Edits to a minibinder against a Cupriavidus YbaK domain protein

The starting design was a 65-residue minibinder that rested its β-strands and adjoining loops against the YbaK/aminoacyl-tRNA synthetase-associated domain-containing protein from Cupriavidus. All structures and outcomes here reflect a computational prediction of the interface, and none was measured in a laboratory.

Target sequence: MISAQARHSLAHVLHRAVRSRLVLDAGDPCTITDAPPATGDAAGSVVVLTIASMGFRYMLFLRFGDDPATAGYYAATGDLRDALLERGNLCCGAINQDLGRHFPDLGMSTPYVLDAACLRHVDSLHPDHRADFDVVIGPAVHVAVTMCLFTRVPVDFHVAPDAEEATTDGELELF

Starting binder sequence: SEVIKVFLKNGDLVEVDVDLDEAEEISSSEDDDDLIAWAKYTDPETGKEYLLEVLESGVLAGFEL

Predicted starting complex, target first:
Amino acid sequence: MISAQARHSLAHVLHRAVRSRLVLDAGDPCTITDAPPATGDAAGSVVVLTIASMGFRYMLFLRFGDDPATAGYYAATGDLRDALLERGNLCCGAINQDLGRHFPDLGMSTPYVLDAACLRHVDSLHPDHRADFDVVIGPAVHVAVTMCLFTRVPVDFHVAPDAEEATTDGELELF
Amino acid sequence: SEVIKVFLKNGDLVEVDVDLDEAEEISSSEDDDDLIAWAKYTDPETGKEYLLEVLESGVLAGFEL
Repeated sequence: MISAQARHSLAHVLHRAVRSRLVLDAGDPCTITDAPPATGDAAGSVVVLTIASMGFRYMLFLRFGDDPATAGYYAATGDLRDALLERGNLCCGAINQDLGRHFPDLGMSTPYVLDAACLRHVDSLHPDHRADFDVVIGPAVHVAVTMCLFTRVPVDFHVAPDAEEATTDGELELF
Repeated sequence: SEVIKVFLKNGDLVEVDVDLDEAEEISSSEDDDDLIAWAKYTDPETGKEYLLEVLESGVLAGFEL
């Protein structure tokens, strides 16, 4: 079981990691929006990583768009596959670091590459919590993100949204 | 033995009957306290190799090598 607070906190941790590790130029805008569960119909490859603790397992699936703008953004210096694996590793590493402030004894996997069709099977693993996001960086770079949590014990923790993600909600909009 | 769900490289998810006692541990998490152990399992019938992420709670999924 995972609390509503923990669900929001996981999203904030993920979004922070995406903004810090998948955005290569600090001036590029990064828009992250909720998405329906990925169906595996999109073409391309997915980078998969796992974080585990005694009480939960977290899986991250990153589908980088196969269009020339996205490929060119990440592969500016070399092999696209290696670049995407490195980005996945850095992104999941940032998540792991933030989760480590709240949970002891985390382990993180190396990245694996699968065909994007794998996304149609994610629900067959029966996650206790799943969330999907569309990420757009700059004018044309696209990344689809799926995260899953599998719990053995109740999970609850708090992380506030970053300033970029927080709309100027009630307290900011009033001032 | 137990049935493990394994992602194939083509994205399919299949069930593989795995004898964990026959899997070869190849690494563990940086803490070296067995939170995640990575083990290679070779199917004796087909020779296919799978990577298993082994936790104290069991194996959630494996990956085709």

On one side, binder Lys5, Phe7 and Leu13 covered target Leu114 and the helical residues Cys118, His121, Ser124 and Leu125, while binder Lys9 paired its backbone with target Asp115. Centrally, binder Trp38, Leu51, Glu53 and Phe63 gathered around target Tyr112. Binder Leu55 and Leu60 lay against target Arg57, and binder Asp31 and Asp33 sat near the similarly charged target Asp105.

1. The Glu53→Ile variant was predicted to leave the binder better able to bind the target. On the fourth strand, glutamate had hydrogen-bonded to target Thr50 and Tyr112 and formed a salt bridge with Arg57. Isoleucine gave up these bonds and packed against the arginine. Binder Trp38 took over contacts with target Ala52 and Gly107 from binder Ile36, and binder Val54 gained a backbone hydrogen bond with target Arg57. These adjustments may have outweighed the lost polar bonds. This design became the running best.

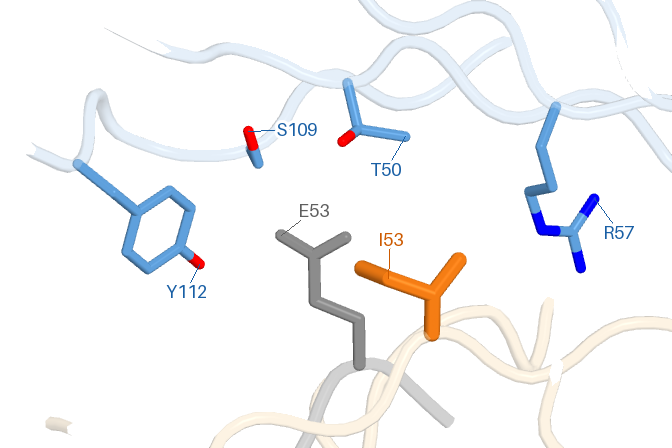
Glu53→Ile, with the old side chain in gray, the new one in orange, and target Thr50, Arg57, Ser109 and Tyr112 in blue. In every panel, a dashed line is a polar contact in that particular model; the description keeps to bonds found in a majority of the models.

2. The Asp31→Ser variant was modelled as a far worse binder than the running best. This loop aspartate had made no lasting contact with the target, yet the serine variant could not be placed reliably. The contacts did not explain the loss.

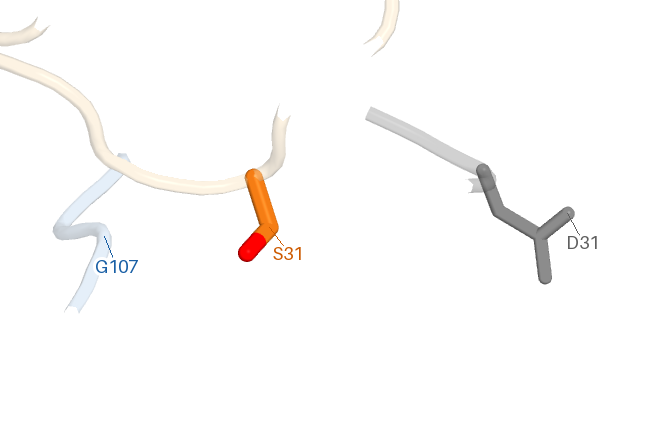
Asp31→Ser overlaid on the earlier pose, near target Gly107.

3. Relative to the running best, Ser28→Asp, Leu35→Phe and Phe63→Trp made for a much poorer predicted binder. In the binder's loops, Ser28 had grazed target Leu106 to Met108, and Leu35 had rested on target Ser53 and Met54. On the fifth strand, Phe63 had covered target Val48, Met59 and Leu114. No dependable complex emerged. The larger rings may have crowded these surfaces, although no edit was tested alone.

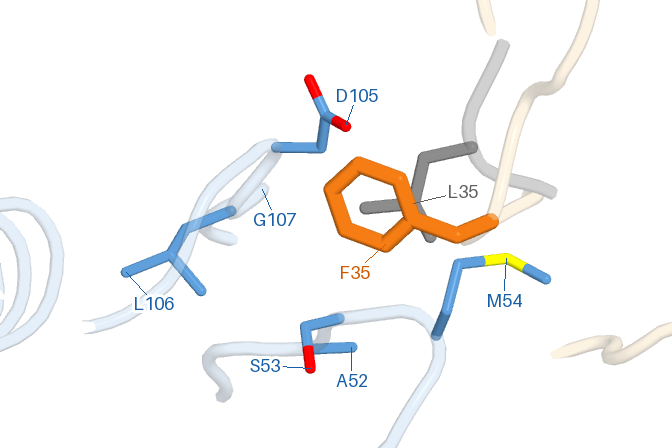
Leu35→Phe beside target Ala52, Ser53, Met54 and Asp105.

4. In silico, Lys5→Tyr sharply lowered the expected affinity. This first-strand lysine had donated a hydrogen bond to the backbone of target Ser124 and lain along Leu125. With tyrosine, the binding arrangement became uncertain, perhaps because a rigid ring could not reproduce the reach of a flexible chain ending in an amine.

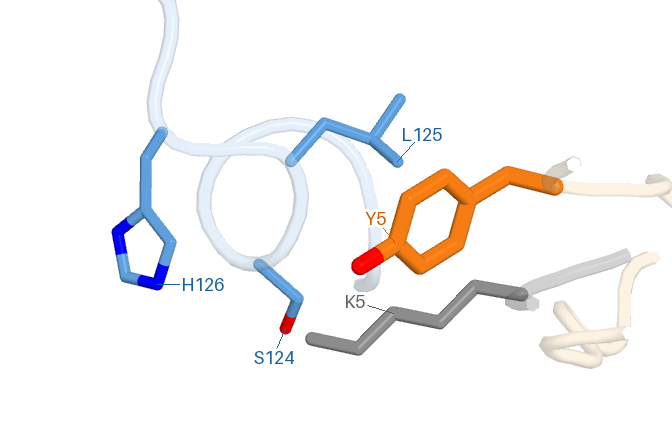
Lys5→Tyr beside target Ser124, Leu125 and His126.

5. According to the structural model, Phe7→Leu, Asn10→Asp and Leu60→Glu greatly decreased binding. Binder Phe7, on the first strand, had contacted target Leu114, Cys118 and Leu125, and binder Leu60, on the fifth, had contacted target Arg57 and Phe150. The variant had no convincing placement. It may have suffered from reduced nonpolar coverage, or from a negative charge at loop position 10, beside target Asp115.

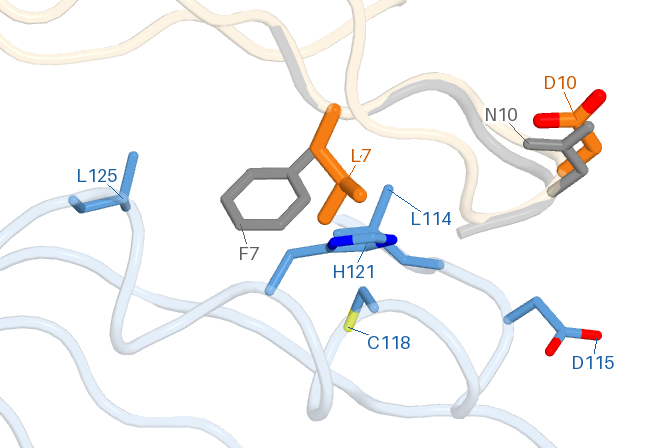
Phe7→Leu and Asn10→Asp overlaid on the earlier pose, near target Leu114, Asp115, Cys118 and Leu125.

6. The binder was changed by Leu13→Gln, and severe impairment of predicted binding followed. Leucine on the second strand had leaned against target His121, whereas the glutamine variant found no well-defined position. This single edit suggested that the histidine ring was better served by a nonpolar neighbour than by an amide.

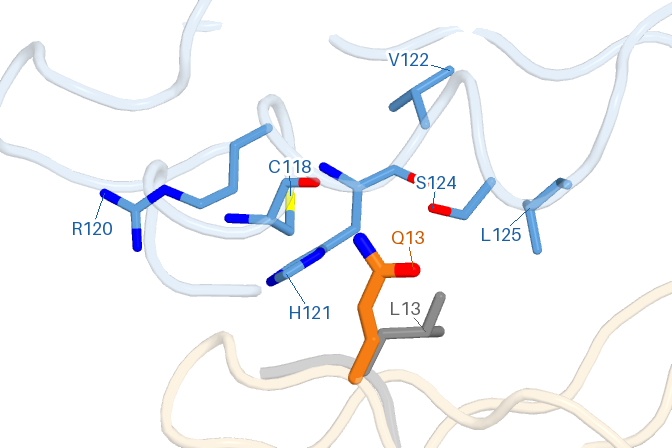
Leu13→Gln overlaid on the earlier pose, near target His121, Ser124 and Leu125.

7. The variant with Asn10→Ala, Ser28→Asn and Glu56→Arg was predicted to be far less able to bind. Among these binder loop residues, Asn10 and Ser28 had only brushed the target, while Glu56 had lain against target Arg152. The complex was no longer reliably modelled. Repulsion between the two arginines was one plausible cause.

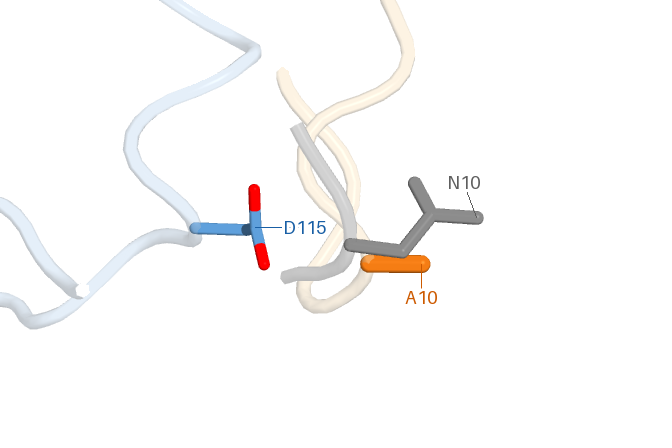
Asn10→Ala overlaid on the earlier pose, near target Asp115.

8. The variant with Gly11→Phe, Asp12→Phe and Leu55→Trp was computed to be a much worse binder than the running best. Second-strand Gly11 and Asp12 had skimmed target His121, and fourth-strand Leu55 had fitted against target Gly55, Arg57 and Arg152. No clear binding mode remained, possibly because there was too little room for one or more of the aromatic rings.

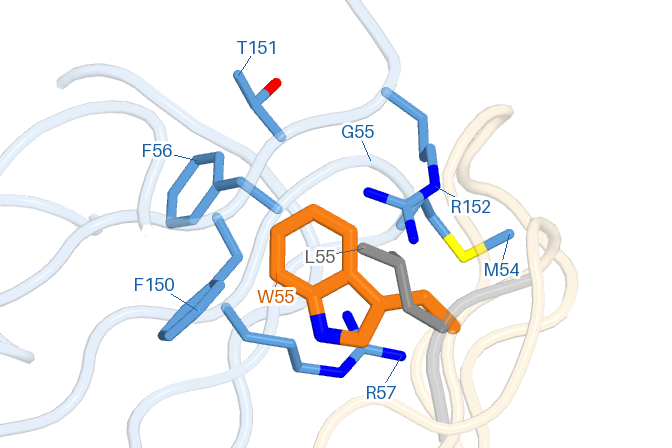
Leu55→Trp overlaid on the earlier pose, near target Gly55, Arg57, Phe150 and Arg152.

9. Relative to the running best, Leu8→Phe, Leu13→Arg and Leu51→Met gave a far poorer binder in the model. The three leucines had respectively grazed target Leu114, contacted His121 and contacted Tyr112. The new contacts could not be assigned. A charge at binder position 13 was a reasonable suspect, given the result with glutamine, but its effect was not isolated.

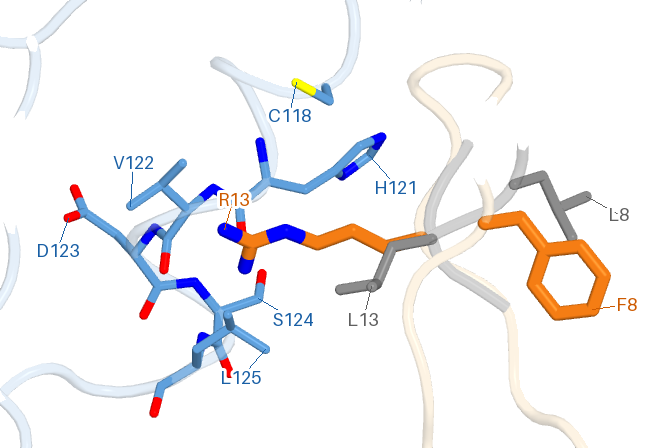
Leu13→Arg and Leu8→Phe overlaid on the earlier pose, near target Cys118, His121 and Leu125.

10. In silico, Asp12→Arg, Trp38→Val and Leu55→Thr lowered the expected affinity steeply. Third-strand Trp38 had spanned target Thr50, Ala52, Gly107, Met108 and Ser109. The variant lacked a trustworthy placement. Valine was probably too small to cover that surface, and threonine may have weakened the packing of binder position 55 against target Arg57.

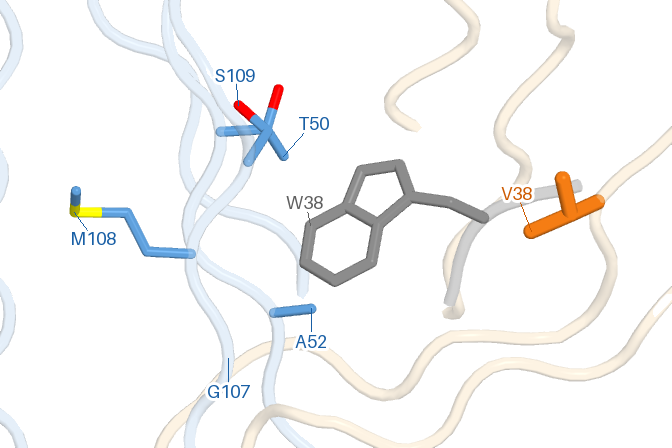
Trp38→Val overlaid on the earlier pose, near target Thr50, Ala52 and Gly107 to Ser109.

11. According to the structural model, Phe7→Met, Leu8→Lys and Glu56→Asp strongly decreased binding, leaving the binder's position unresolved. The edits removed the ring facing target Leu114, Cys118 and Leu125, put a charge next to it in the sequence, and shortened the acid beside target Arg152. Any of these could have contributed.

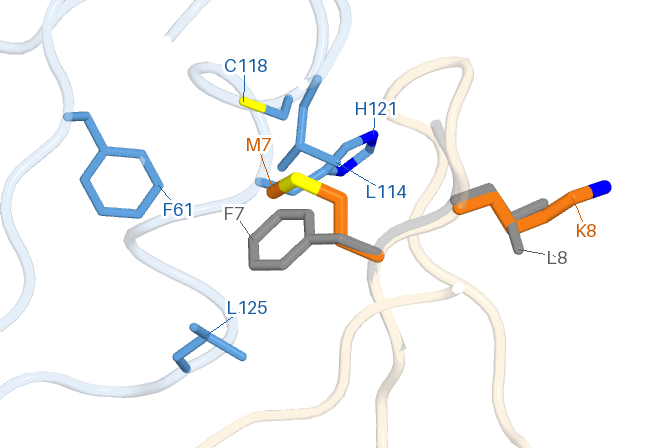
Phe7→Met and Leu8→Lys overlaid on the earlier pose, near target Phe61, Leu114, Cys118 and Leu125.

12. The binder was changed by Phe7→Lys, Ala37→Gly and Leu51→Thr, and predicted binding was heavily impaired. No credible complex was obtained. Lysine probably suited the nonpolar patch around target Leu114 and Leu125 poorly. Threonine also offered target Tyr112 less surface, and glycine may have loosened a loop that had lightly touched target Ala52 and Arg57.

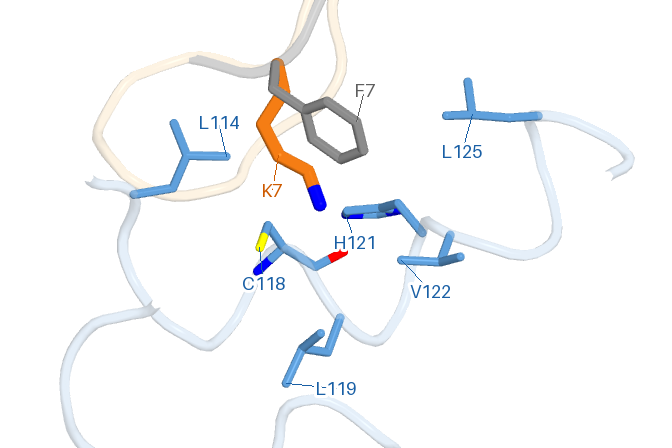
Phe7→Lys overlaid on the earlier pose, near target Leu114, Cys118 and Leu125.

13. The variant with Asp12→Glu, Ile36→Gln and Leu51→Met was predicted to bind better than the running best, which was still design 1. Each position kept its role: Glu12 brushed target His121, Gln36 retained the loop's backbone hydrogen bond with target Arg57, and fourth-strand Met51 rested on target Tyr112. Elsewhere, the backbones of binder Gly11 and target Cys118 formed a new hydrogen bond. That bond may have explained the gain, but could not be traced to one edit. All three edits were carried forward.

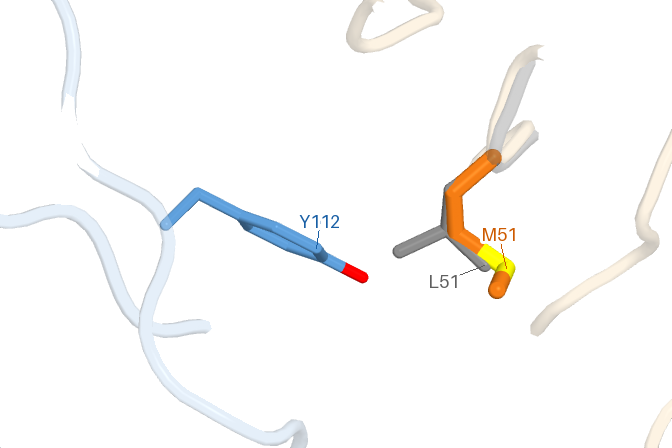
Leu51→Met beside target Tyr112.

14. The Leu55→His variant was modelled as about as good a binder as the running best. Histidine kept the contacts with target Arg57, Thr151 and Arg152, and exchanged Gly55 and Phe150 for Phe56. The trade appeared even, suggesting that this site could accept a moderately sized polar ring. Leucine was retained.

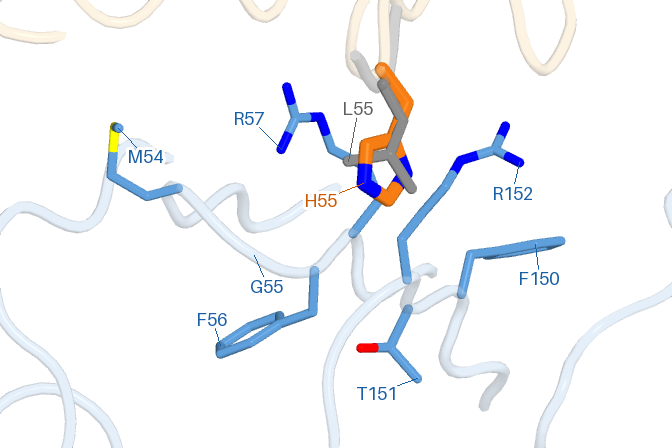
Leu55→His beside target Phe56, Arg57, Thr151 and Arg152.

15. Relative to the running best, Leu13→Met, Ile53→Glu and Leu55→Met produced a better predicted binder. Met13 reached target Leu125 as well as His121. Where Ile53 had packed against target Thr50, Arg57 and Met59, glutamate restored the hydrogen bonds to Thr50 and Tyr112 and the salt bridge with Arg57. Met55 lay against target Phe56, Arg57 and Phe150, and binder Ala37 gained a backbone hydrogen bond with that arginine. Since removing glutamate had helped in design 1, either its value depended on its surroundings or the methionines supplied the gain. This design became the running best.

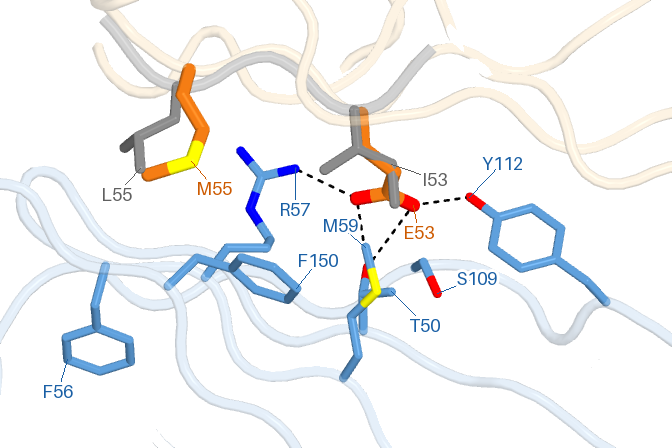
Leu55→Met and Ile53→Glu beside target Thr50, Phe56, Arg57, Tyr112 and Phe150.

16. In silico, Gly11→Gln, Leu35→Arg and Trp38→Thr greatly lowered the expected affinity. Gln11 met target Ala117 and Arg120 but lost the backbone bond to Cys118. Arg35 gave up the packing against target Ala52 and Ser53. Thr38 still hydrogen-bonded to target Thr50 and touched Ser109, but no longer reached Ala52, Gly107 or Met108. The binder shifted, separating its Lys5 from target Ser124 and Leu125, and its Phe7 from target Leu114. The new contacts apparently could not offset these losses.

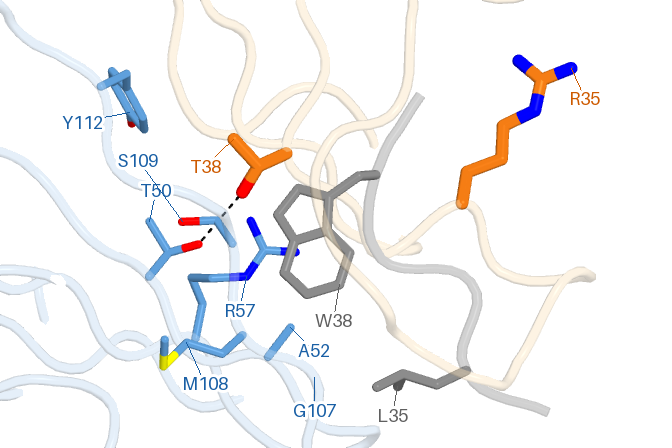
Trp38→Thr and Leu35→Arg beside target Thr50, Ala52 and Gly107 to Ser109.

17. According to the structural model, Lys5→Arg, Glu53→Arg and Leu65→Ile decreased binding drastically, and the bound geometry became unreliable. Charge reversal at binder position 53 probably turned the salt bridge with target Arg57 into a repulsion. The other edits may have disturbed the lysine's bond to target Ser124 and the terminal leucine's contact with target Tyr112.

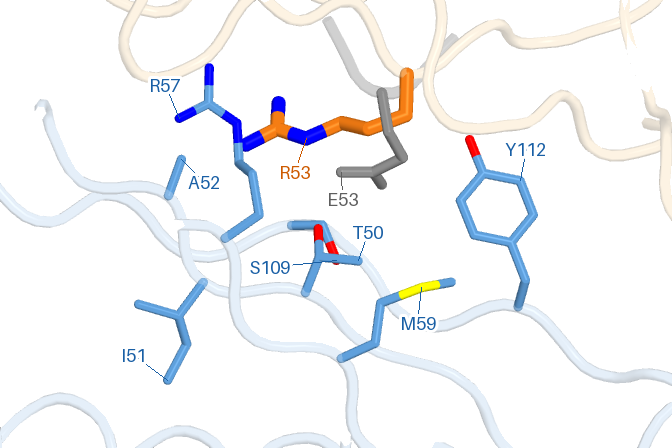
Glu53→Arg beside target Thr50, Arg57, Met59 and Tyr112.

18. The binder was changed by Ala37→Glu, Glu53→Asp and Met55→Ile, and predicted binding was impaired. Glu37 touched target Ala52, but the backbone bond with target Arg57 was gone. Asp53 kept the salt bridge without hydrogen-bonding to target Thr50 or Tyr112, presumably because it was one carbon shorter. Ile55 retained target Arg57 but lost Phe56 and Phe150. A new contact between binder Phe7 and target Phe61 seemed insufficient to compensate.

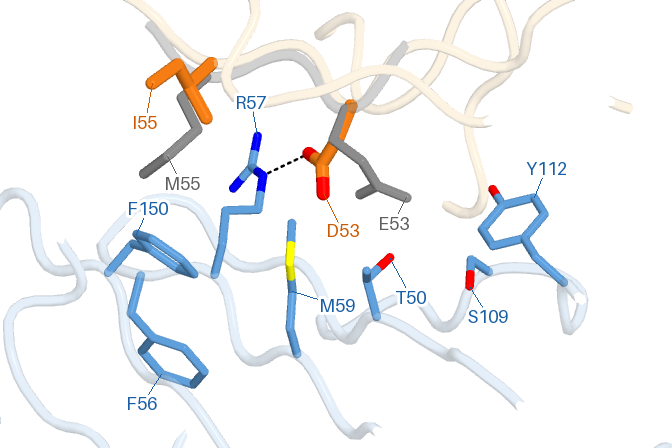
Glu53→Asp and Met55→Ile beside target Thr50, Phe56, Arg57, Tyr112 and Phe150.

19. The variant with Gly11→Leu, Met13→Asn and Met51→Ile was predicted to be much less able to bind, and could not be positioned with confidence. Leucine may have obstructed the backbone approach to target Cys118, while asparagine removed nonpolar surface from target His121 and Leu125. Branched isoleucine may also have fitted target Tyr112 less well.

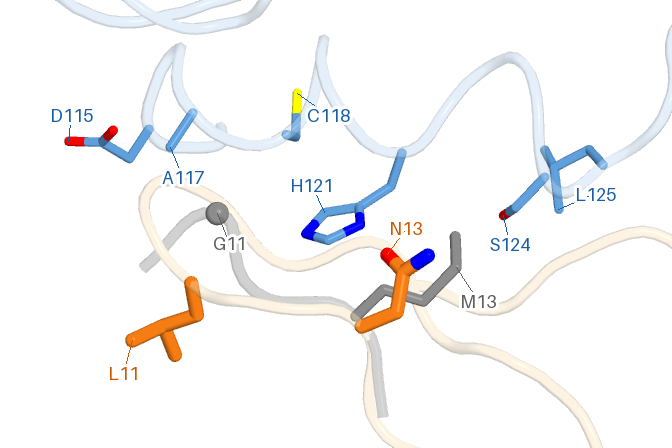
Gly11→Leu and Met13→Asn overlaid on the earlier pose, near target Cys118, His121 and Leu125.

Design 15 was the best overall, with a confidently modelled interface and far better predicted binding than the start. It carried Asp12→Glu, Leu13→Met, Ile36→Gln, Leu51→Met and Leu55→Met, with position 53 returned to glutamate.

Final binder sequence: SEVIKVFLKNGEMVEVDVDLDEAEEISSSEDDDDLQAWAKYTDPETGKEYMLEVMESGVLAGFEL

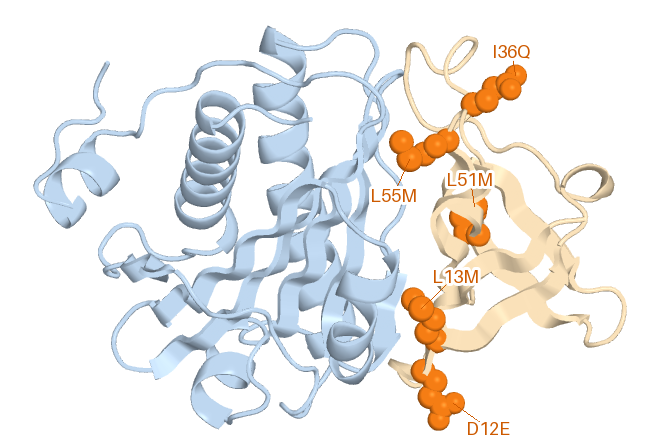
The final complex, with the target in pale blue, the binder in pale orange and side chains that differ from the start as orange spheres.

Along the target's helical patch, the predictions favored a binder with lysine at position 5, phenylalanine at 7 and methionine or leucine at 13. Backbone bonds from binder Lys9 and Gly11 to target Asp115 and Cys118 completed that edge. Across the target's strands and loops, they favored a binder with tryptophan at 38, methionine or leucine at 51, and methionine, leucine or histidine at 55. Binder position 53 accepted either isoleucine for packing or glutamate, which was long enough to engage target Thr50, Arg57 and Tyr112 together. Binder Leu35, Leu60 and Phe63 supplied further nonpolar coverage.

Single edits to the binder argued against tyrosine at 5, glutamine at 13 and, for unexplained reasons, serine at 31. More tentatively, because the evidence came from combined edits, the predictions favored keeping position 11 small, preserving the rings at 7 and 38, and avoiding aspartate at 53 or positive charges opposite target Arg57 and Arg152.